# Side-chain replacements in a minibinder against a VapC family toxin

The target is a bacterial VapC family toxin from a type II toxin-antitoxin system.

Target sequence: MALYVLDTDSVTFQQADREPILRRLAAAPSDAVYTTVITLREQLRGRLADVDRAIEGPALERAYERLQATLRYFSRINVLPFTAAATARLTELRARKLRIGTQDLRVAAIALSVNAILVTSNRRDFDQVPGLVIEDWDQ

Starting binder sequence: DEKKRKKLIKKIKKVLKKMKKIFDENGYDPLDDDPFFVYRYARSDSYYLESNNEDNLEVYEFLLKELEKALKKLKKKAQ

The predicted pose of the binder on its target:
């Protein structure tokens, strides 16, 4: 049974109800689909920054609406932690000096640590990661 | 005003493209800092805004402003 890990953009596609990813999610067992604490941190940081910078009106309304929606989303999806196994994979990946962002490398390390398929639209960066299986669910 | 919304989206995508080019050319390791974080967040957020047909132009203007600030910082770092 395949495990799937959604990267941040794929989570956003789901949150935006984009049809291709919703179709793939409907076909997958719910207990096989995950995201990571990396994505949780990334979205939370952005939502909080929006709240802090919005002064009033529609921007402030949107910032809080998105913050609440984010809490609800992560309460309903399986979120993978950053474990010792992920740390070991990250150490190995860092030794290869890949041209990939730190947060993306952390997502890759988590996915590898649980033998999951990474769901991403960013093949260019993630194809560099040895042993990582990639699928794009926004097609 | 749909015409103005489409124009703002186009500007947002243009700035995102510029930032991606700078990251690609410089081998810039992700500072988990302003420019790279703002780039990733705004890229994702632009997907959401388009998919939901957000009508409030101030939301797009806010996002564009943050991106332009981040691009400016990124250009200084790349030099």
């Amino acid at each position: 049974m395949a495990l799937y890990v959604l990267d941040t953009d794929s989570v956003t596609f789901q949150q935006a109800d984009r049809e291709p990813i919703l179709r793939r999610l409907a076909a997958a067992p719910s207990d096989a689909v995950y995201t990571t604490v990396i994505t949780l941190r990334e979205q939370l940081r952005g939502r909080l920054a929006d709240v802090d910078r919005a002064i009033e009106g529609p921007a402030l309304e949107r910032a809080y609406e998105r913050l609440q929606a984010t809490l609800r989303y992560f309460s309903r999806i399986n979120v993978l932690p950053f474990t010792a196994a992920a740390t070991a994979r990250l150490t190995e990946l860092r030794a290869r000096k890949l041209r990939i962002g730190t947060q993306d490398l952390r997502v890759a390390a988590i996915a590898l640590s649980v033998n999951a398929i990474l769901v991403t639209s960013n093949r260019r960066d993630f194809d560099q990661v040895p042993g990582l299986v990639i699928e794009d669910w926004d097609q | 005003d749909e015409k103005k919304r489409k124009k703002l989206i186009k500007k947002i995508k243009k700035v995102l493209k510029k930032m991606k080019k700078i990251f690609d050319e410089n081998g810039y390791d992700p500072l988990d800092d302003d420019p790279f974080f703002v780039y990733r967040y705004a890229r994702s957020d632009s997907y959401y805004l388009e998919s939901n047909n957000e009508d409030n132009l101030e939301v797009y203007e806010f996002l564009l402003k943050e991106l332009e600030k981040a691009l400016k910082k990124l250009k200084k770092k790349a030099q």

All structures and binding outcomes here are computer predictions, not measurements.

## p.Lys20Glu + p.Phe37Asp

Predicted affinity falls sharply relative to the starting design, and the mutant cannot be placed reliably on the target. Lys20, in binder helix 1, lies near target Arg124, so glutamate could relieve a repulsion. Phe37, in binder helix 2, rests against target Arg45 and Gly46, a surface that a small, charged aspartate probably covers poorly. The starting design remains the current lead.

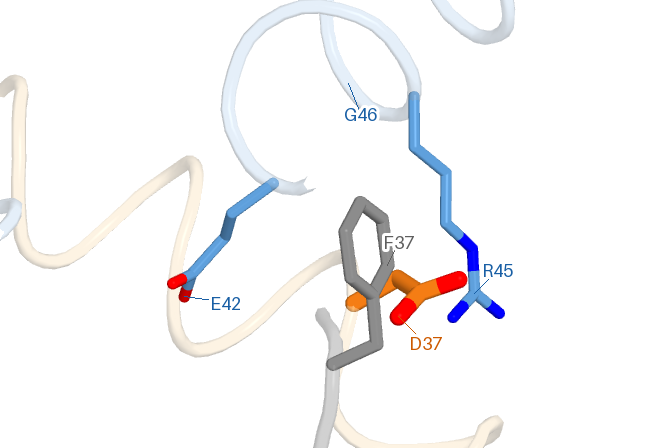
p.Phe37Asp overlaid on the earlier pose, with the old side chain gray, the new one orange, and target Glu42, Arg45 and Gly46 blue. These views use one predicted model apiece and draw its polar contacts as dashes; the text follows the consensus of the predictions, so the two can differ.

## p.Tyr41Glu + p.Tyr48Trp

This mutant ranks far lower than the current lead, and its binding mode is uncertain. In binder helix 2, Tyr41 covers target Gly46 and Asp50 and hydrogen bonds to Arg47 and Asp50, while binder Tyr48 lies against target Gln15, Ala16 and Arg66. Glutamate may be repelled by target Asp50, and tryptophan may fit its site poorly.

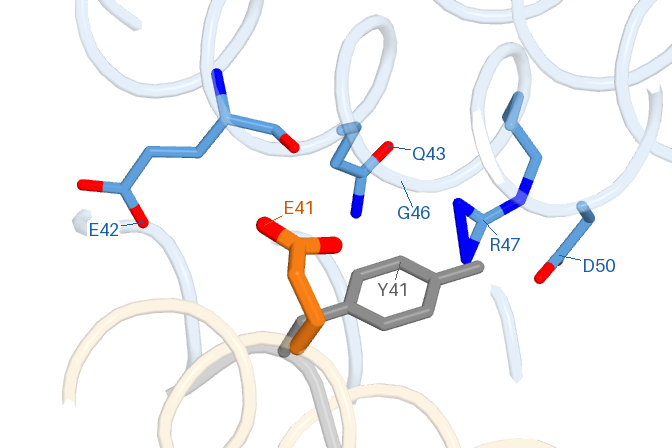
p.Tyr41Glu beside target Glu42, Gln43, Gly46, Arg47 and Asp50.

## p.Asp32Leu + p.Tyr47Met

The pair is predicted to impair binding severely, leaving no dependable pose. Binder loop residue Asp32 forms salt bridges with target Arg41 and Arg45 and a hydrogen bond with Gln103, which a leucine side chain cannot do. In helix 2, flexible methionine replaces a ring lying against target Asp9 and Phe13. Either loss could be responsible.

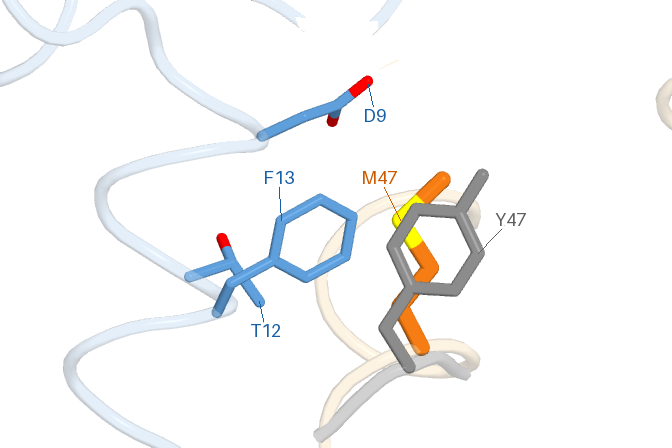
p.Tyr47Met with target Asp9, Thr12 and Phe13.

## p.Asn52Thr + p.Glu66Asn

Predicted affinity rises greatly, and this mutant becomes the current lead. In a binder loop, Asn52 only grazes target Ala16, whereas threonine settles against it, perhaps helped by its methyl group. In binder helix 3, Asn66 still touches target Arg53 but gives up the salt bridge.

Elsewhere, binder Ser51 and Phe62 gain packing with target Arg18 and Asp50, respectively. A closer fit may explain the gain, but neither replacement can be credited alone.

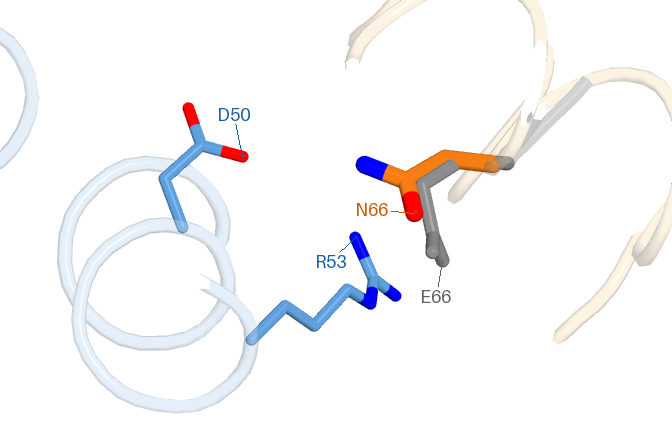
p.Glu66Asn near target Asp50 and Arg53.

## p.Asn56Asp + p.Asn66Glu

This mutant comes out behind the current lead in the prediction. Binder loop residue 56 trades a glancing contact with target Pro58 for a salt bridge to Arg62. The restored binder Glu66 touches target Arg53 without regaining its salt bridge. These contacts do not explain the decline.

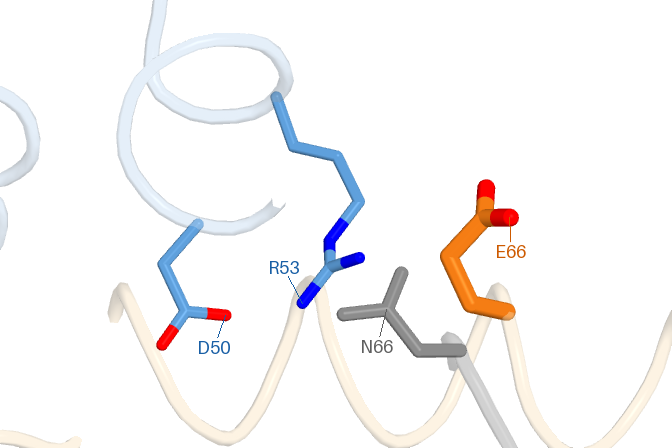
p.Asn66Glu near target Asp50 and Arg53.

## p.Glu25Tyr + p.Asp45Asn

These replacements are expected to reduce affinity greatly, and no reliable complex emerges. Glu25, in binder helix 1, has no lasting target contact. Asp45, in helix 2, forms a salt bridge with target Arg66 despite lying near target Asp50. Asparagine keeps the size but removes the charge, suggesting that the attraction outweighs the repulsion.

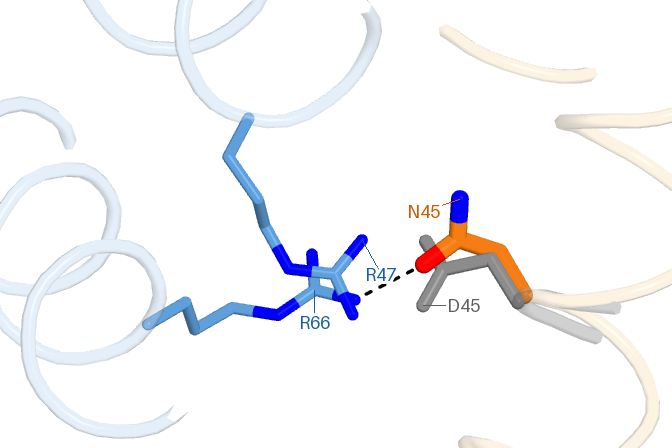
p.Asp45Asn with target Arg47 and Arg66.

## p.Asp24Trp + p.Tyr48Trp

The mutant ranks much lower, with its placement unresolved. Asp24, in binder helix 1, has a backbone hydrogen bond with target Arg99, and a bulky indole could disturb that approach. Tryptophan at binder position 48 again accompanies a large drop, possibly because it cannot match tyrosine's fit against target Gln15, Ala16 and Arg66.

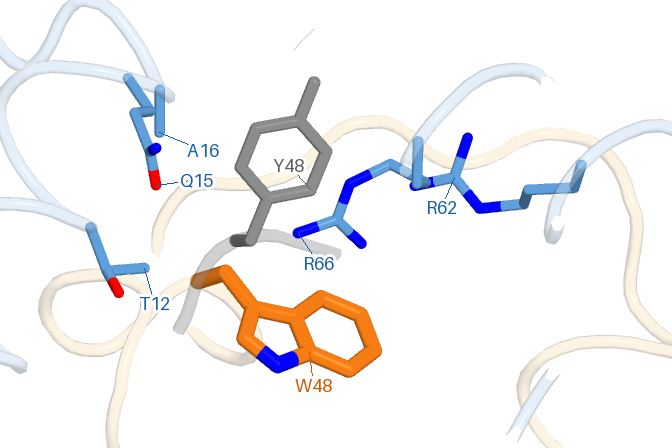
p.Tyr48Trp overlaid on the earlier pose, with target Thr12, Gln15, Ala16, Arg62 and Arg66.

## p.Asp33Asn + p.Asp45Gln

Predicted affinity falls steeply, and the new contacts cannot be assigned. Both replacements remove a negative charge, but binder loop residue Asp33 has no steady partner in the current lead. The likelier cause is the loss of the salt bridge from binder Asp45 to target Arg66.

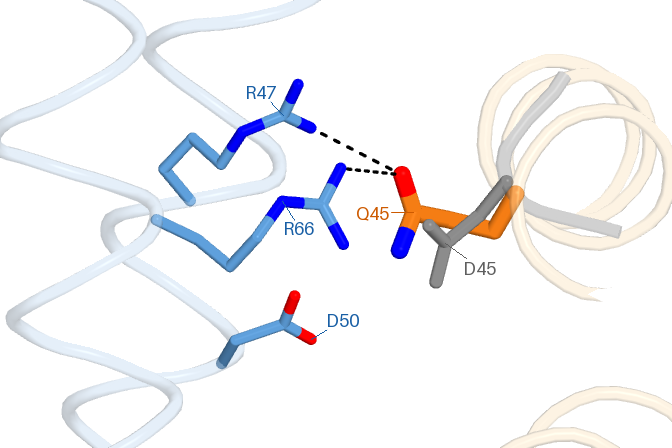
p.Asp45Gln among target Arg47, Asp50 and Arg66.

## p.Glu25Asp + p.Asp45Tyr

In the prediction this pair comes out far behind, without a trustworthy pose. The helix 1 replacement merely shortens an acid with no regular target contact. Tyrosine at binder position 45 adds bulk and, like the amides, lacks the charge that appears to suit target Arg66.

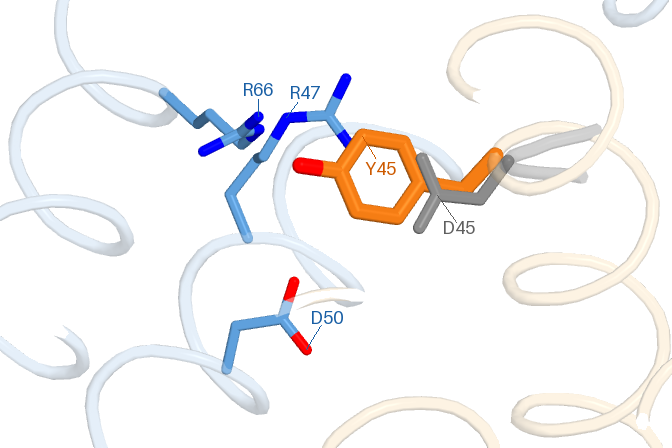
p.Asp45Tyr among target Arg47, Asp50 and Arg66.

## p.Asn26Gln + p.Arg40Leu

Binding is predicted to be badly impaired, and the geometry is uncertain. Asn26, in binder helix 1, makes no persistent contact, whereas Arg40, in helix 2, forms salt bridges with target Glu42 and Asp104. Leucine offers this acidic patch neither charge nor hydrogen bonds, which plausibly accounts for the loss.

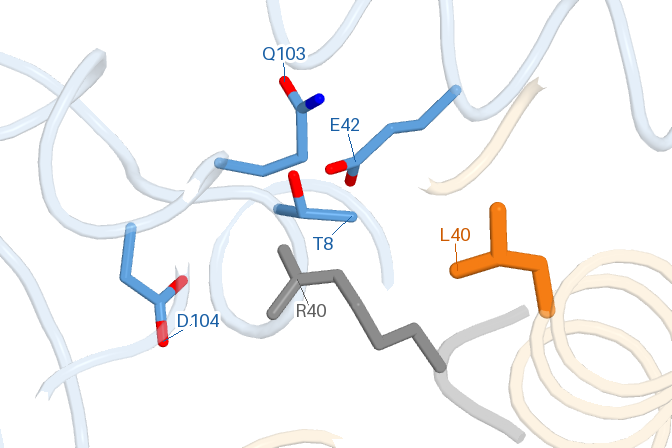
p.Arg40Leu with target Thr8, Glu42, Gln103 and Asp104.

## p.Leu31Asp + p.Asn66Glu

This pair is expected to enhance affinity, and the mutant becomes the current lead. Binder loop residue Leu31 has no stable contact, but aspartate nestles against target Gly101, Thr102 and Gln103 and hydrogen bonds to the backbone of Thr102, Gln103 and Asp104. Backbone NH groups suit a carboxylate, which may offset the nearby negative charge of target Asp104.

Binder position 66 touches target Arg53 as before. Binder Arg40 gains packing with target Glu42 and Gln103, and binder Asp45 a salt bridge to target Arg47, while binder Val59 and Phe62 lose contact with target Arg62 and Asp50, respectively. Asp31 is the likelier source of the gain, although it is not tested alone.

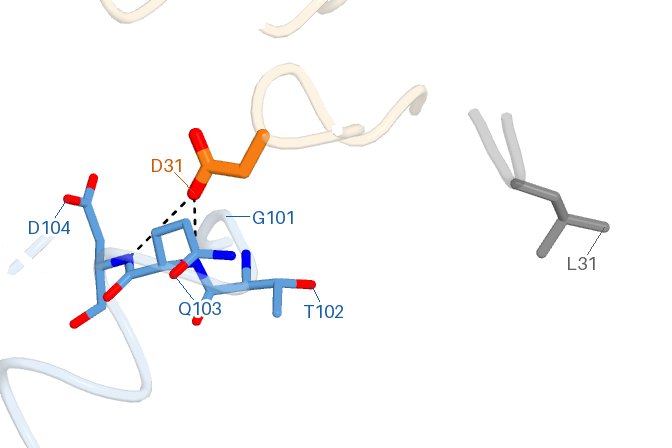
p.Leu31Asp with target Gly101, Thr102, Gln103 and Asp104, the old binder overlaid on the new pose.

## p.Asn56Ser + p.Glu58Lys

Against the current lead, this mutant ranks far lower and has no well-defined pose. Binder loop residue Asn56 only brushes target Arg62, and Glu58, in binder helix 3, rests on target Ala59. Lysine might be repelled by nearby target arginines, but these modest contacts do not clearly explain so large a drop.

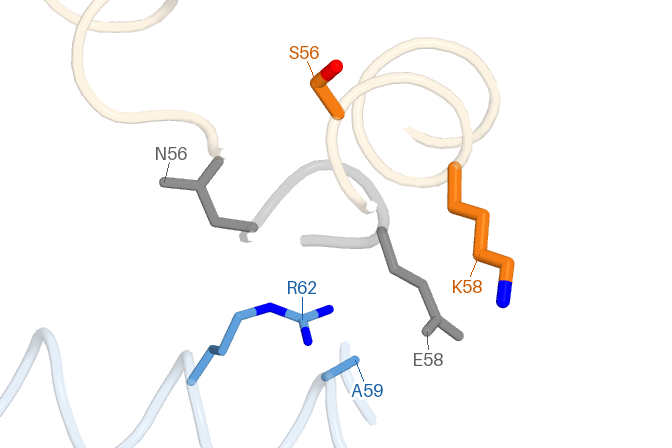
p.Asn56Ser + p.Glu58Lys near target Ala59 and Arg62.

## p.Tyr41Lys + p.Ser44Lys

Predicted affinity falls a long way, and the binder's position is left in doubt. In binder helix 2, the small Ser44 hydrogen bonds to target Asp9 and Thr12, where lysine may be too long. Lysine at binder position 41 also removes the ring and hydroxyl that engage target Gly46, Arg47 and Asp50.

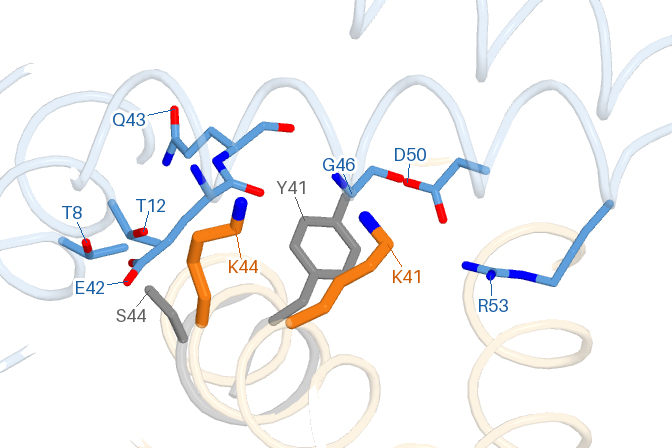
p.Tyr41Lys + p.Ser44Lys overlaid on the earlier pose, with target residues including Thr12, Gly46 and Asp50.

## p.Val38Leu + p.Tyr48Trp

A large reduction in affinity is expected, with no convincing arrangement of the complex. Val38, in binder helix 2, has no consistent target contact, though leucine could alter the binder's own packing. The repeated losses with Trp48 suggest that the site at target Gln15, Ala16 and Arg66 prefers tyrosine, but a second replacement is present each time.

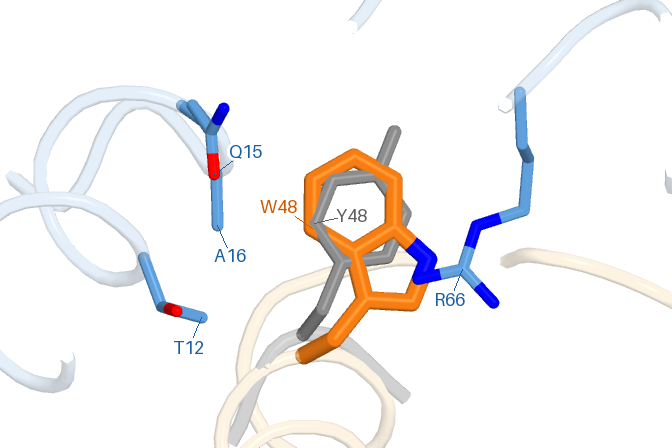
p.Tyr48Trp beside target Thr12, Gln15, Ala16 and Arg66.

## p.Tyr41Arg + p.Tyr60Phe

The mutant comes out far behind in the prediction. Binder Arg41 still touches target Gly46 and forms a salt bridge with Asp50, but it loses tyrosine's hydrogen bond to target Arg47 and brings positive charge near Arg53. In binder helix 3, Phe60 lacks the hydroxyl that bonds to target Arg66.

Binder Asp29 and Asp31 also lose contacts with target Thr102 and Gly101, respectively. New salt bridges, including binder Lys20 to target Asp125, apparently do not compensate.

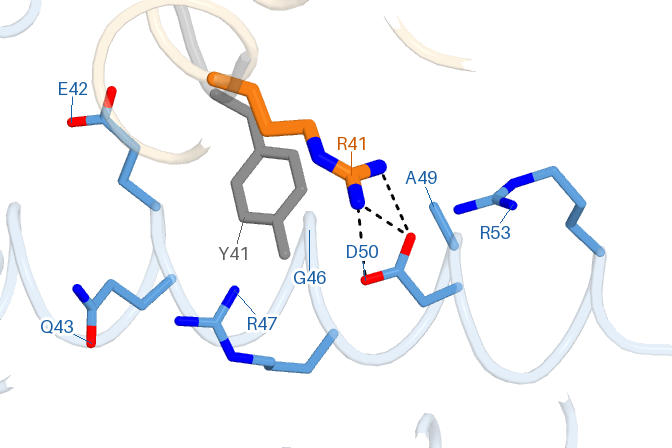
p.Tyr41Arg with target residues including Gly46, Arg47, Asp50 and Arg53.

## p.Tyr41Phe + p.Phe62His

These replacements are predicted to impair binding heavily and yield no reliable structure. Binder Phe41 keeps the ring but lacks the hydroxyl, hinting that the hydrogen bonds to target Arg47 and Asp50 matter. However, the more polar His62 in binder helix 3 could also weaken packing against target Arg53 and Ala54.

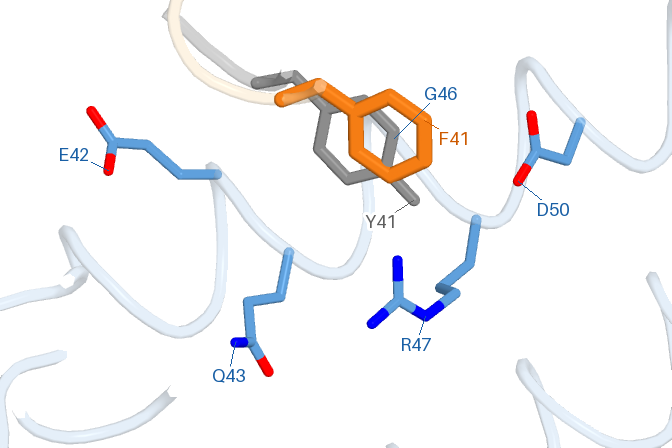
p.Tyr41Phe beside target Glu42, Gln43, Gly46, Arg47 and Asp50.

## p.Arg40Asn + p.Tyr41Leu

This mutant ranks much lower, and the binder shifts on the target. Binder Asn40 offers only a hydrogen bond to target Asp104 in place of arginine's salt bridges and packing, and binder Leu41 retains only the contact with target Gly46. Binder Tyr28 now meets target Arg99 and Ile100, while binder Asp29 releases target Thr102. The shorter side chains probably cannot sustain the polar network around helix 2.

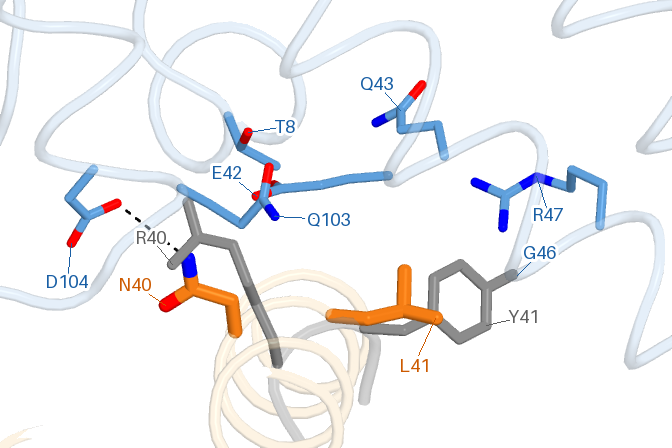
p.Arg40Asn + p.Tyr41Leu with target residues including Glu42, Gly46, Arg47 and Asp104.

## p.Tyr47His + p.Glu58Tyr

The pair is expected to reduce affinity greatly, and how the mutant sits on the target is unclear. Tyr47, in binder helix 2, lies against target Asp9 and Phe13, and the smaller histidine, like methionine before it, may cover that surface less well. In binder helix 3, a bulky tyrosine could crowd the spot where Glu58 meets target Ala59. The two effects cannot be separated.

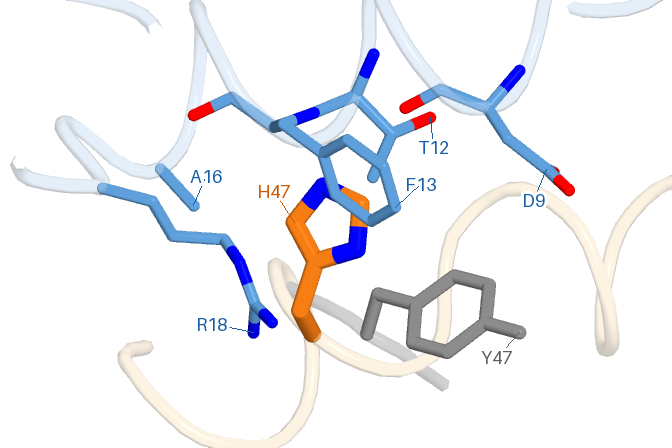
p.Tyr47His overlaid on the earlier pose, with target Asp9, Thr12, Phe13, Ala16 and Arg18.

## p.Asp29Tyr + p.Tyr48Glu

Predicted affinity falls sharply. In the binder loop, Tyr29 lies against target Arg99 and Ile100, giving up aspartate's hydrogen bonds to Thr102, and binder Asp31 loses its bonds to the backbone of target Thr102 and Gln103. Binder Glu48 swaps aromatic packing for salt bridges with target Arg47 and Arg66, while binder Asp32 gains bridges to target Arg41 and Arg45. Again, added charge pairs seem unable to make up for lost packing and hydrogen bonds.

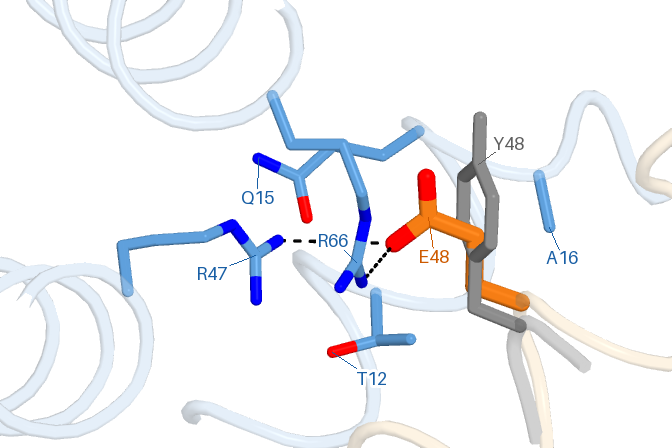
p.Tyr48Glu with target Thr12, Gln15, Ala16, Arg47 and Arg66.

## The final design: p.Leu31Asp + p.Asn52Thr

The best design overall is the p.Leu31Asp + p.Asn66Glu mutant, which ranks far higher than the start in predicted affinity. Because position 66 returns to glutamate, only Asp31 and Thr52 differ from the starting binder.

Final sequence: DEKKRKKLIKKIKKVLKKMKKIFDENGYDPDDDDPFFVYRYARSDSYYLESTNEDNLEVYEFLLKELEKALKKLKKKAQ

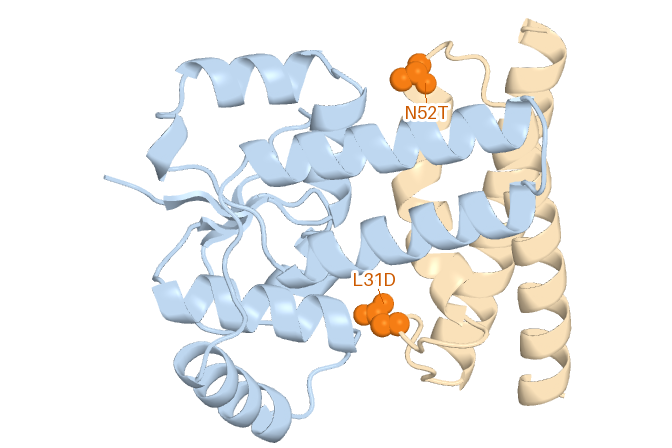
The final complex, with the target pale blue, the binder pale orange, and the side chains from p.Leu31Asp + p.Asn52Thr as orange spheres.

## What this target wants from a binder

The predictions favor an interface centered on binder helix 2. Aromatic rings supply its packing: Phe37 over target Arg45 and Gly46, Tyr47 against target Phe13, and Tyr48 against target Gln15, Ala16 and Arg66. Binder position 41 appears to need tyrosine, with a ring for target Gly46 and a hydroxyl for Arg47 and Asp50.

Along the same helix, the favored polar residues are arginine at 40 for target Glu42 and Asp104, a small serine at 44 for target Asp9 and Thr12, and aspartate at 45 for target Arg47 and Arg66. Binder Arg43 also pairs with target Asp9, though it is never varied.

In the preceding loop, the predictions favor aspartates at 29 and 31, which hydrogen bond to the target backbone around Thr102. Binder Asp33 and Asp34 pair with target Arg45 in the final model. Beyond helix 2, binder Thr52 packs against target Ala16, and binder Phe62 against target Arg53 and Ala54.

The predictions argue against removing the helix 2 rings, enlarging Tyr48 to tryptophan, neutralizing Arg40 or Asp45, and trading packing for extra salt bridges. Since every mutant carries two replacements, these preferences at single positions remain inferences.